Nanobody design against ribonuclease VapC

The target is the ribonuclease VapC from Rhizobiaceae. The nanobody's site is a mostly helical surface with a hydrophobic patch bordered by charged residues.

Target sequence: MFLETSALVEYFIGGPDYERVARALDRRETPFCTSPTVLFEAATVLASKRSIPVQDAAALVHDLLAELNVEVLSATRDTASIAIDAFARYGKGRHPAKLNFGDCFSYAGARQSGLPLLYVGGDFARTDLA

Starting nanobody sequence: EVQLVESGGGLVQAGESLRLSCAASGSISRIFYMGWYRQPPGKQREGVAAILLRDEIRYAESVKGRFAISKANAKNTVYLQMNSLRPEDTAVYYCKVWEPRGEYWGQGTQVTVSS

Co-folded model of the target and the binder:
């Protein structure tokens, strides 16, 4: 599974989908990956929501990724091209999915890995990665 | 339900030491963050020390070398050893625990350092 920011934040903060996300992460036979933009976005959201230094939030994200043996994929020129195509098709102001910068790079990472996207919320539900 | 009980505060002279304890009761599945915050008189609450997910330890610059955080896993207890206390360390000290179901704060314990 490609771990999307919304899924990581749900796991750390707790919410209506926590149990579903926790069960998905507990399937240790499943390969996990994510992207550098997810790392950045998760750390900044957690720092804000828990009023902690961003470096402490980043350490927590790194610790979870290490525990789950998550591969962090490189962002390349091809990654950016796919993210631009995702924005053209599903972007905020263009489509009901309203994908933002981070969403488009999560979309690109999932496409490049060929793995299913683990997410919460409605944005990706309106894309071909649902 | 998770409850946090702080102890160990009090009035001390500058240069002396205190040890704070925070015991977590109730069922805790997974701890992401255990730490200490303080609120000096008339100021905002600030972070002091923390233990993160893989036992990584963080300190505020103002307390590095003087304070030491530790934990007792079997007791779900976090400690703050405060050495070489200064009047500016005067504050209400709070412990904080963050786990998947939420974040929890203790009621606070007063530390007063007189010159």
């Amino acid at each position: 599974m490609f771990l999307e920011t919304s899924a990581l934040v749900e796991y750390f903060i707790g919410g209506p989908d926590y149990e579903r996300v926790a069960r998905a992460l507990d399937r240790r036979e499943t390969p996990f990956c994510t992207s550098p933009t997810v790392l950045f976005e998760a750390a900044t959201v957690l720092a804000s929501k828990r009023s902690i230094p961003v470096q402490d939030a980043a350490a927590l994200v790194h610790d979870l990724l290490a525990e789950l043996n998550v591969e962090v994929l490189s962002a390349t020129r091809d990654t950016a091209s796919i993210a631009i195509d995702a924005f053209a098709r599903y972007g905020k102001g263009r489509h009901p999915a309203k994908l933002n910068f981070g969403d488009c790079f999560s979309y690109a990472g999932a496409r490049q890995s060929g793995l299913p996207l683990l997410y919460v919320g409605g944005d990706f539900a309106r894309t071909d990665l649902a | 339900e998770v409850q946090l009980v702080e102890s160990g505060g009090g009035l001390v002279q500058a240069g002396e030491s205190l040890r704070l304890s925070c015991a977590a009761s109730g069922s805790i599945s997974r701890i992401f963050y255990m730490g200490w915050y303080r609120q000096p008189p008339g100021k905002q609450r600030e972070g002091v020390a923390a233990i993160l997910l893989r036992d990584e330890i963080r300190y505020a610059e103002s307390v590095k070398g003087r304070f030491a955080i530790s934990k007792a896993n079997a007791k779900n207890t976090v400690y703050l050893q405060m050495n070489s206390l200064r009047p500016e360390d005067t504050a209400v000290y709070y412990c904080k625990v963050w786990e998947p179901r939420g974040e929890y704060w203790g009621q606070g314990t007063q530390v007063t350092v007189s010159s």

All structures and binding outcomes here are computed predictions, not measurements. Residues are numbered sequentially along each chain, without an antibody numbering scheme. Every edit is to the nanobody, and each design is built from and compared with the reference, the best design so far.

The first design combines F32I in CDR1 with P100F in CDR3. F32 rests against target Y11 and F12, and P100 against target Y18. If we introduce both edits, we see tighter predicted binding, and this becomes the reference. I32 meets target L60, while F100 covers target G14 and Y18. Binder Y33 gains a hydrogen bond to target D56 and binder R54 a salt bridge to target D63, although binder R30 loses its polar contacts. The smaller residue at 32 may let the nanobody settle toward these acids.

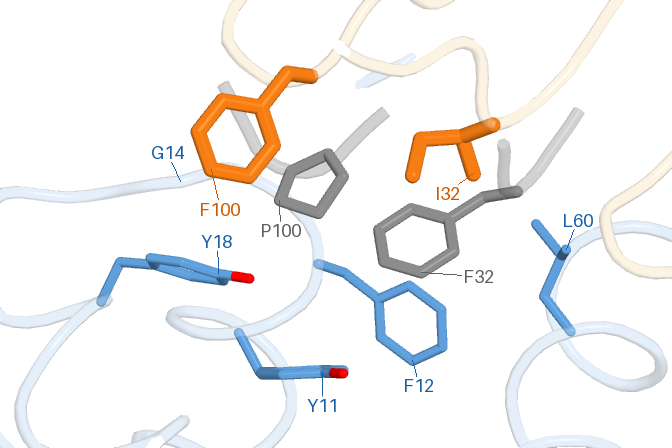
F32I and P100F near target Y11, F12, G14, Y18 and L60, with old side chains gray, new ones orange and target residues blue. Only one of the repeated predictions is pictured each time, with dashes for its possible hydrogen bonds; the text counts only contacts that most of the models share.

W98V and F100G shrink two CDR3 aromatics. W98 touches target F12, L46, R50, I52 and L60, and F100 touches target G14 and Y18. Predicted affinity is sharply down, so the reference stays. V98 reaches only target R50, to which G100 makes a backbone hydrogen bond. Removing both rings probably leaves too much hydrophobic surface uncovered.

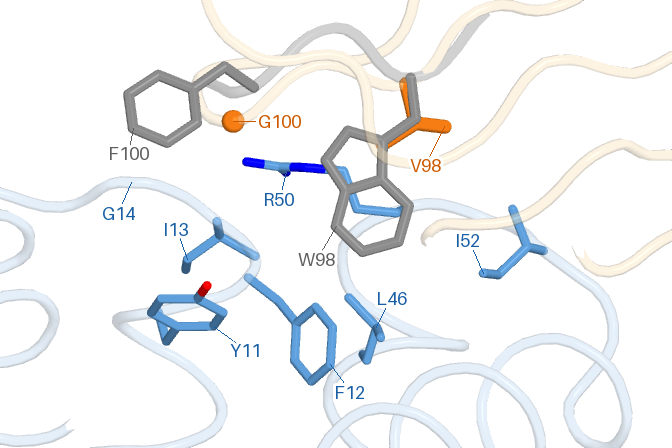
W98V and F100G near target F12, G14, L46, R50 and I52.

The next design pairs I32Y with R101T. I32 touches target L60, while R101 hydrogen-bonds to the backbone of target G14 and, through its own backbone, to target R50. The pair seems highly unfavorable to predicted binding and is dropped. Y32 lies against target F12, and T101 has no lasting contact. Either the bulkier ring or the lost hydrogen bonds could be responsible.

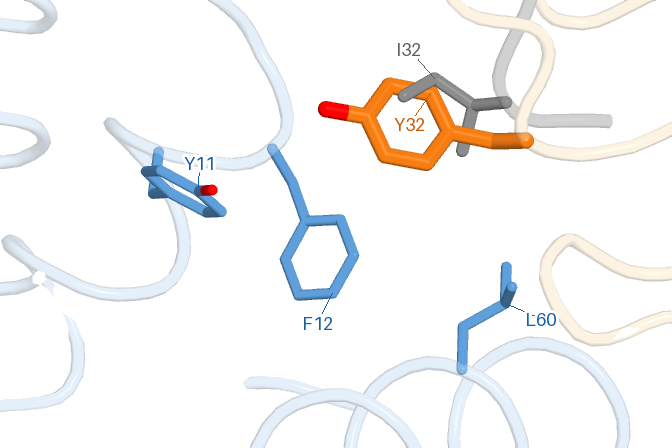
I32Y near target Y11, F12 and L60.

I32F alone restores the starting residue where isoleucine touches target L60. For this variant, predicted affinity declines, and I32 stays. The ring returns to target Y11 and F12 and binder R30 recovers its polar contacts, but the new bonds to target D56 and D63 disappear. This suggests that isoleucine itself contributes to the first design's gain.

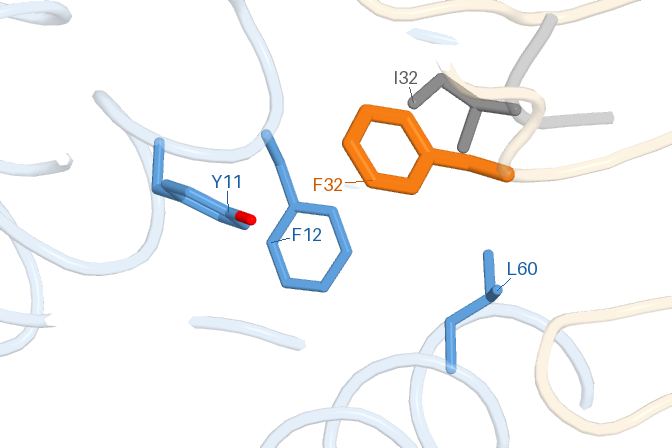
I32F near target Y11, F12 and L60.

I32L moves a branch within the side chain that touches target L60. Think of it as a large downgrade to predicted binding, and it is not kept. The variant cannot be placed reliably on the target, so no contacts explain the result. Because the two residues are isomers, shape probably matters here as well as size.

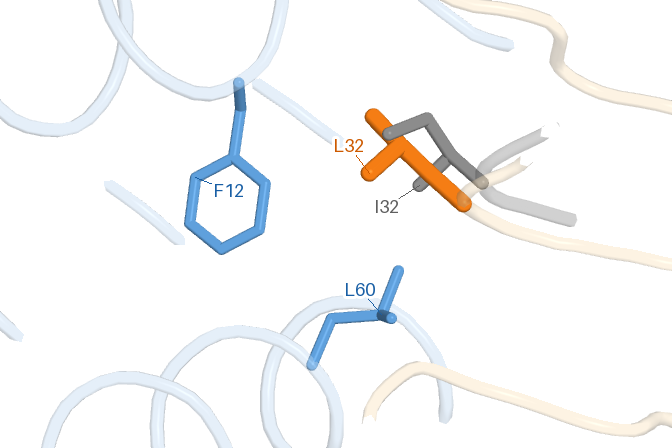
I32L near target F12 and L60.

E56R reverses the charge of a CDR2 residue that only grazes target A59. Its predicted affinity is improved over the reference, which it replaces. R56 lies against target A59 and forms a salt bridge with target D63. The likely benefit is that a positive side chain now faces an acidic helix that would tend to repel glutamate.

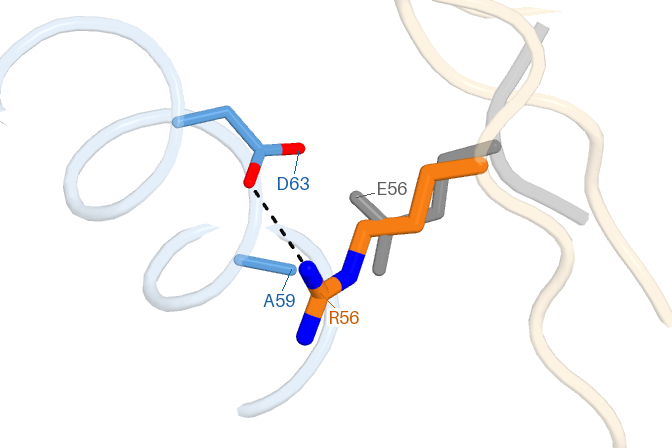
E56R near target A59 and D63.

I32F is now tried with R56 present, again replacing a contact with target L60. If we introduce it here, we see much looser predicted binding, so the reference stands. F32 meets target F12, while binder Y37 leaves target P53 and binder R54 loses a salt bridge that it now makes with target E67. The ring may shift the whole nanobody, disturbing contacts well away from the edit.

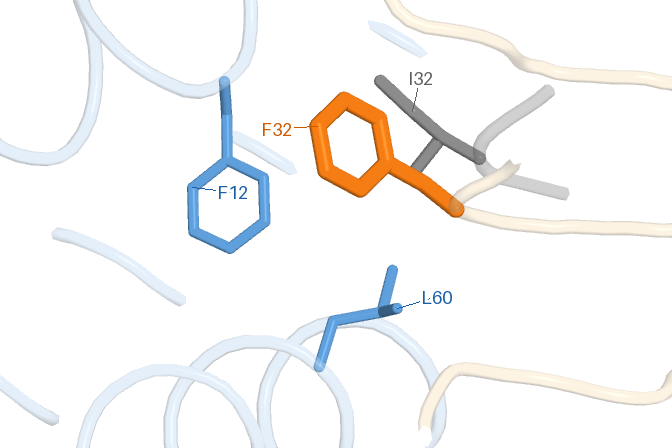
I32F near target F12 and L60.

L52I and L53F alter neighboring CDR2 leucines. Both touch target L60, and L52 also touches target D56. Predicted affinity is down, and both leucines stay. Binder I52 keeps only target L60, while F53 spreads across target F12, L60, D63 and L64. That wider reach may not repay the lost contact with D56, or the ring may itself fit poorly.

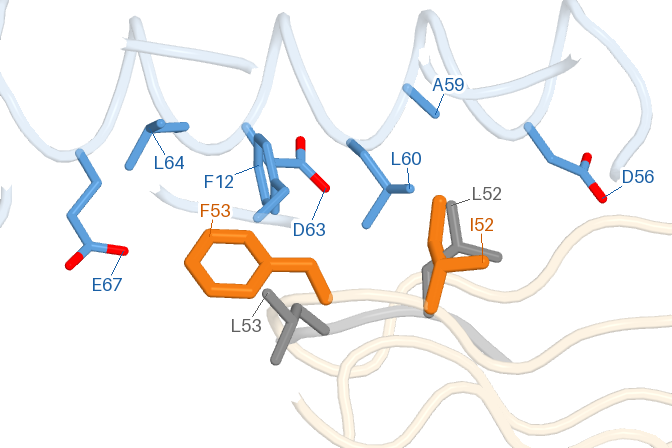
L52I and L53F near target F12, D56, L60, D63 and L64.

R54H and R58Y replace two CDR2 arginines. R54 pairs with target E67, and R58 lies along target Q55 and forms a salt bridge with target D56. Together the edits appear strongly unfavorable to predicted binding and are discarded. H54 only brushes target D63 and E67, and Y58 meets target A59, which binder R56 no longer touches. Losing both salt bridges is the likely cost.

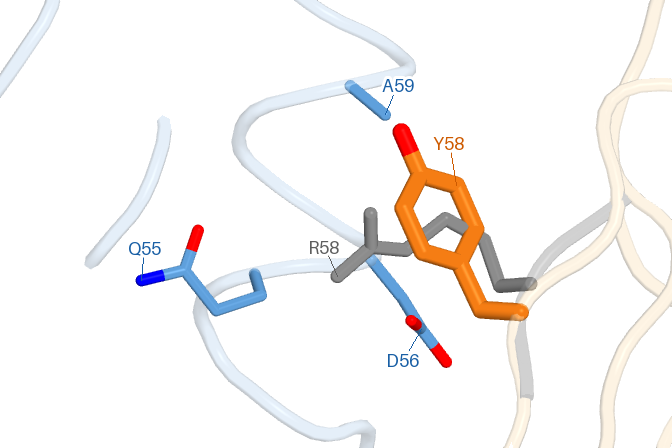
R58Y near target Q55, D56 and A59.

Y33W and W98A enlarge one side chain and shrink another. Y33 touches target I52 and hydrogen-bonds to target D56, while W98 contacts target F12, R50, I52 and L60. For this variant, predicted affinity improves, and it becomes the reference. W33 keeps the tyrosine's contacts and adds target P53, while A98 touches only target R50. Binder R30 regains target Y11, and binder L53 moves from target L60 to F12. The broader ring at 33 and the room freed at 98 may allow a better fit, though neither edit is tested alone.

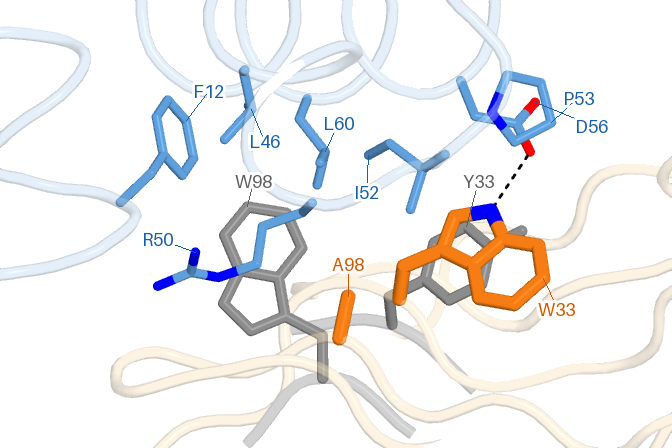
Y33W and W98A near target F12, R50, I52, P53, D56 and L60.

R58N shortens and neutralizes the residue that touches target Q55 and pairs with target D56. This amounts to a downgrade in predicted binding, so R58 stays. N58 still hydrogen-bonds to target D56, but the salt bridge and the Q55 contact are gone. Arginine's charge and reach apparently offer more than a neutral hydrogen bond.

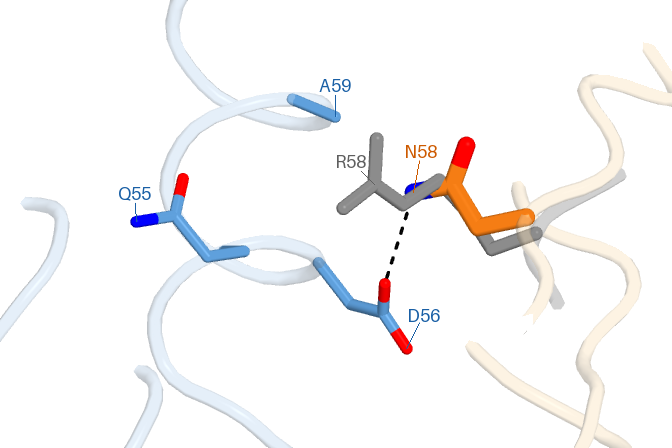
R58N near target Q55, D56 and A59.

W33Y and R58Y change two partners of target D56. W33 also touches target I52 and P53, and R58 target Q55. Predicted affinity is greatly diminished versus the reference, which is retained. No dependable arrangement of the complex emerges, so contacts cannot explain the drop. Both designs containing R58Y fare badly, but each carries a second edit.

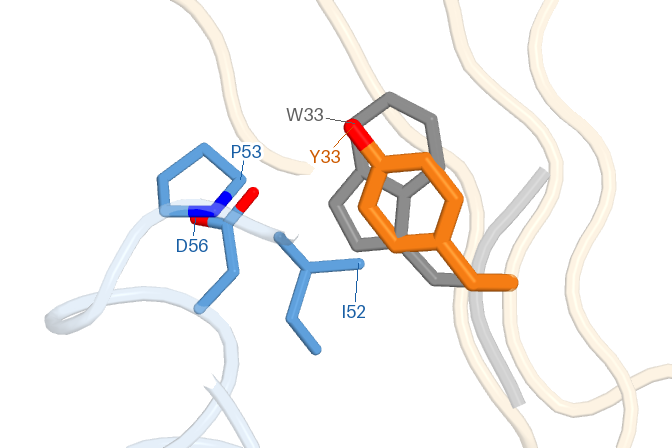
W33Y near target I52, P53 and D56, with the variant laid onto the earlier design's pose.

S29E accompanies I32F in another design. S29 has no persistent target contact, and I32 touches target L60. If we introduce the pair, we see roughly steady predicted binding, and the reference is unchanged. E29 also makes no lasting contact, F32 reaches target I13, L46, R50 and L60, and binder R30 loses target Y11. The ring plausibly uses space vacated by W98, which would explain why it is tolerated now.

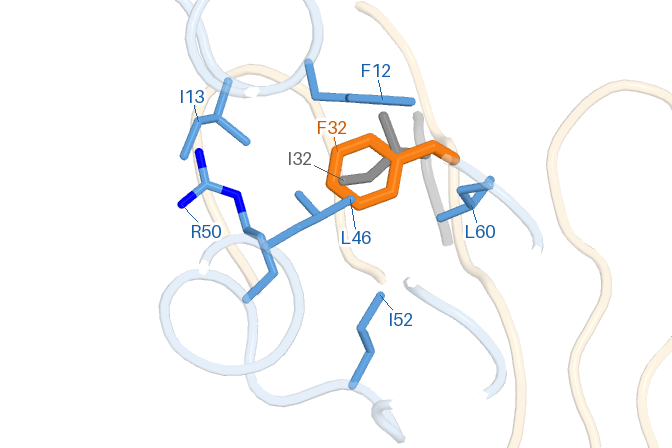
I32F near target F12, I13, L46, R50 and L60.

E99D shortens a CDR3 residue whose backbone hydrogen-bonds to target R50. Predicted affinity is essentially flat, and E99 stays. D99 makes the same bond, and binder K96 gains one to the backbone of target S51. A contact made through the main chain probably depends little on side-chain length.

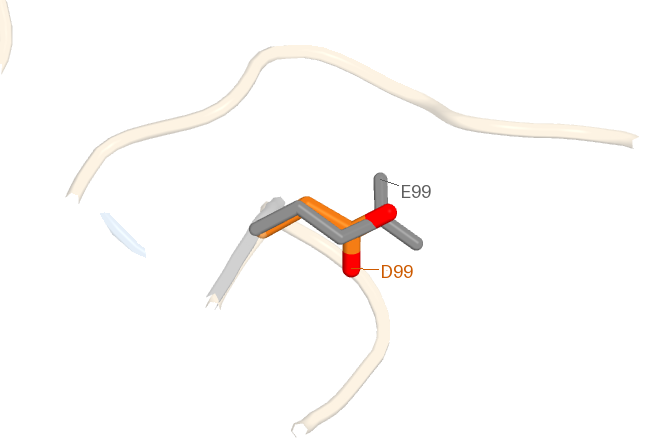
E99D, with no target residue close enough to be drawn.

R30I and L53Y edit CDR1 and CDR2 together. R30 rests on target Y11 and hydrogen-bonds to its backbone, and L53 touches target F12. The combination looks very unfavorable to predicted binding and is set aside. I30 has no stable contact, Y53 only skims target L60, and binder G102 loses a backbone hydrogen bond to target R50. Releasing both target aromatics probably matters, but the edits' shares cannot be separated.

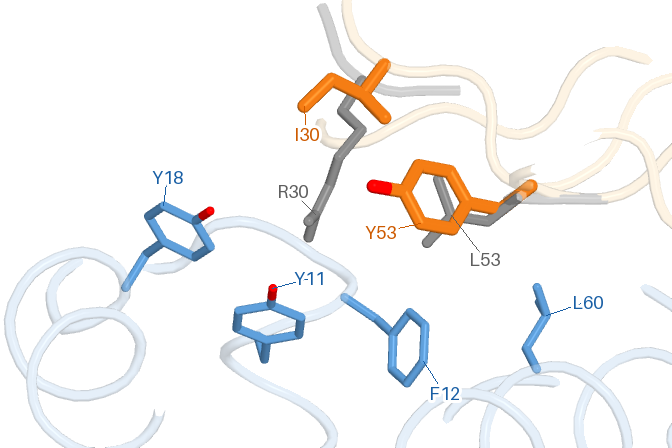
R30I and L53Y near target Y11, F12, Y18 and L60.

I32F is also paired with I57L. I32 touches target L60, and I57 has no regular target partner. For this variant, predicted affinity holds about steady, and neither edit is kept. L57 likewise finds no partner, while F32 contacts target F12, I13, L46, R50 and L60. This again suggests that phenylalanine fits once W98 is gone, without a clear advantage over isoleucine.

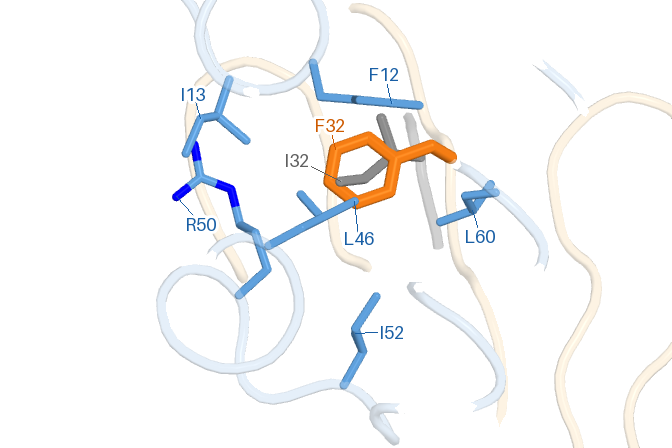
I32F near target F12, I13, L46, R50, I52 and L60.

The best design overall carries F32I, Y33W, E56R, W98A and P100F. It is predicted to bind far better than the starting nanobody, and its interface is modelled with confidence.

Final sequence: EVQLVESGGGLVQAGESLRLSCAASGSISRIIWMGWYRQPPGKQREGVAAILLRDRIRYAESVKGRFAISKANAKNTVYLQMNSLRPEDTAVYYCKVAEFRGEYWGQGTQVTVSS

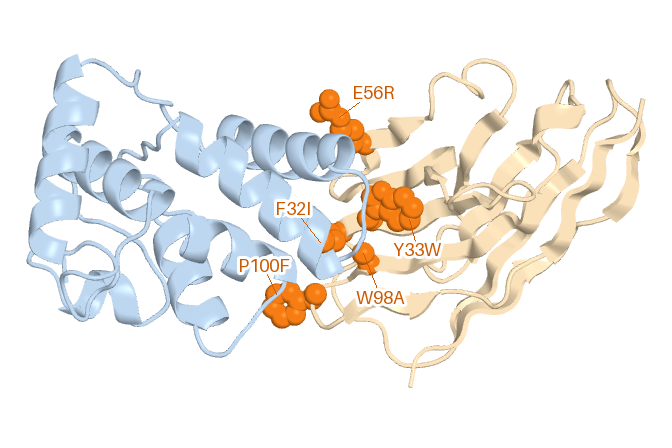
The whole final complex, with the target pale blue, the nanobody pale orange and side chains that differ from the start as orange spheres.

Against this target, the predictions favor long, positive CDR2 side chains along the acidic helix, with binder R54, R56 and R58 pairing with target E67, D63 and D56 respectively. They also favor well-fitted hydrophobic residues: binder I32 and L52 on target L60, binder L53 on target F12, and binder F100 across target F12, I13, G14 and Y18. Tryptophan at binder position 33, alongside alanine at 98, covers target I52 and P53 and hydrogen-bonds to target D56. Binder R30 holds target Y11, and the CDR3 backbone holds target R50.

The predictions argue against glutamate at binder position 56, neutral replacements for R58, and leucine or an aromatic at 32 while W98 is present. They also disfavor shrinking 98 and 100 together, and the paired edits that put an aromatic at 53.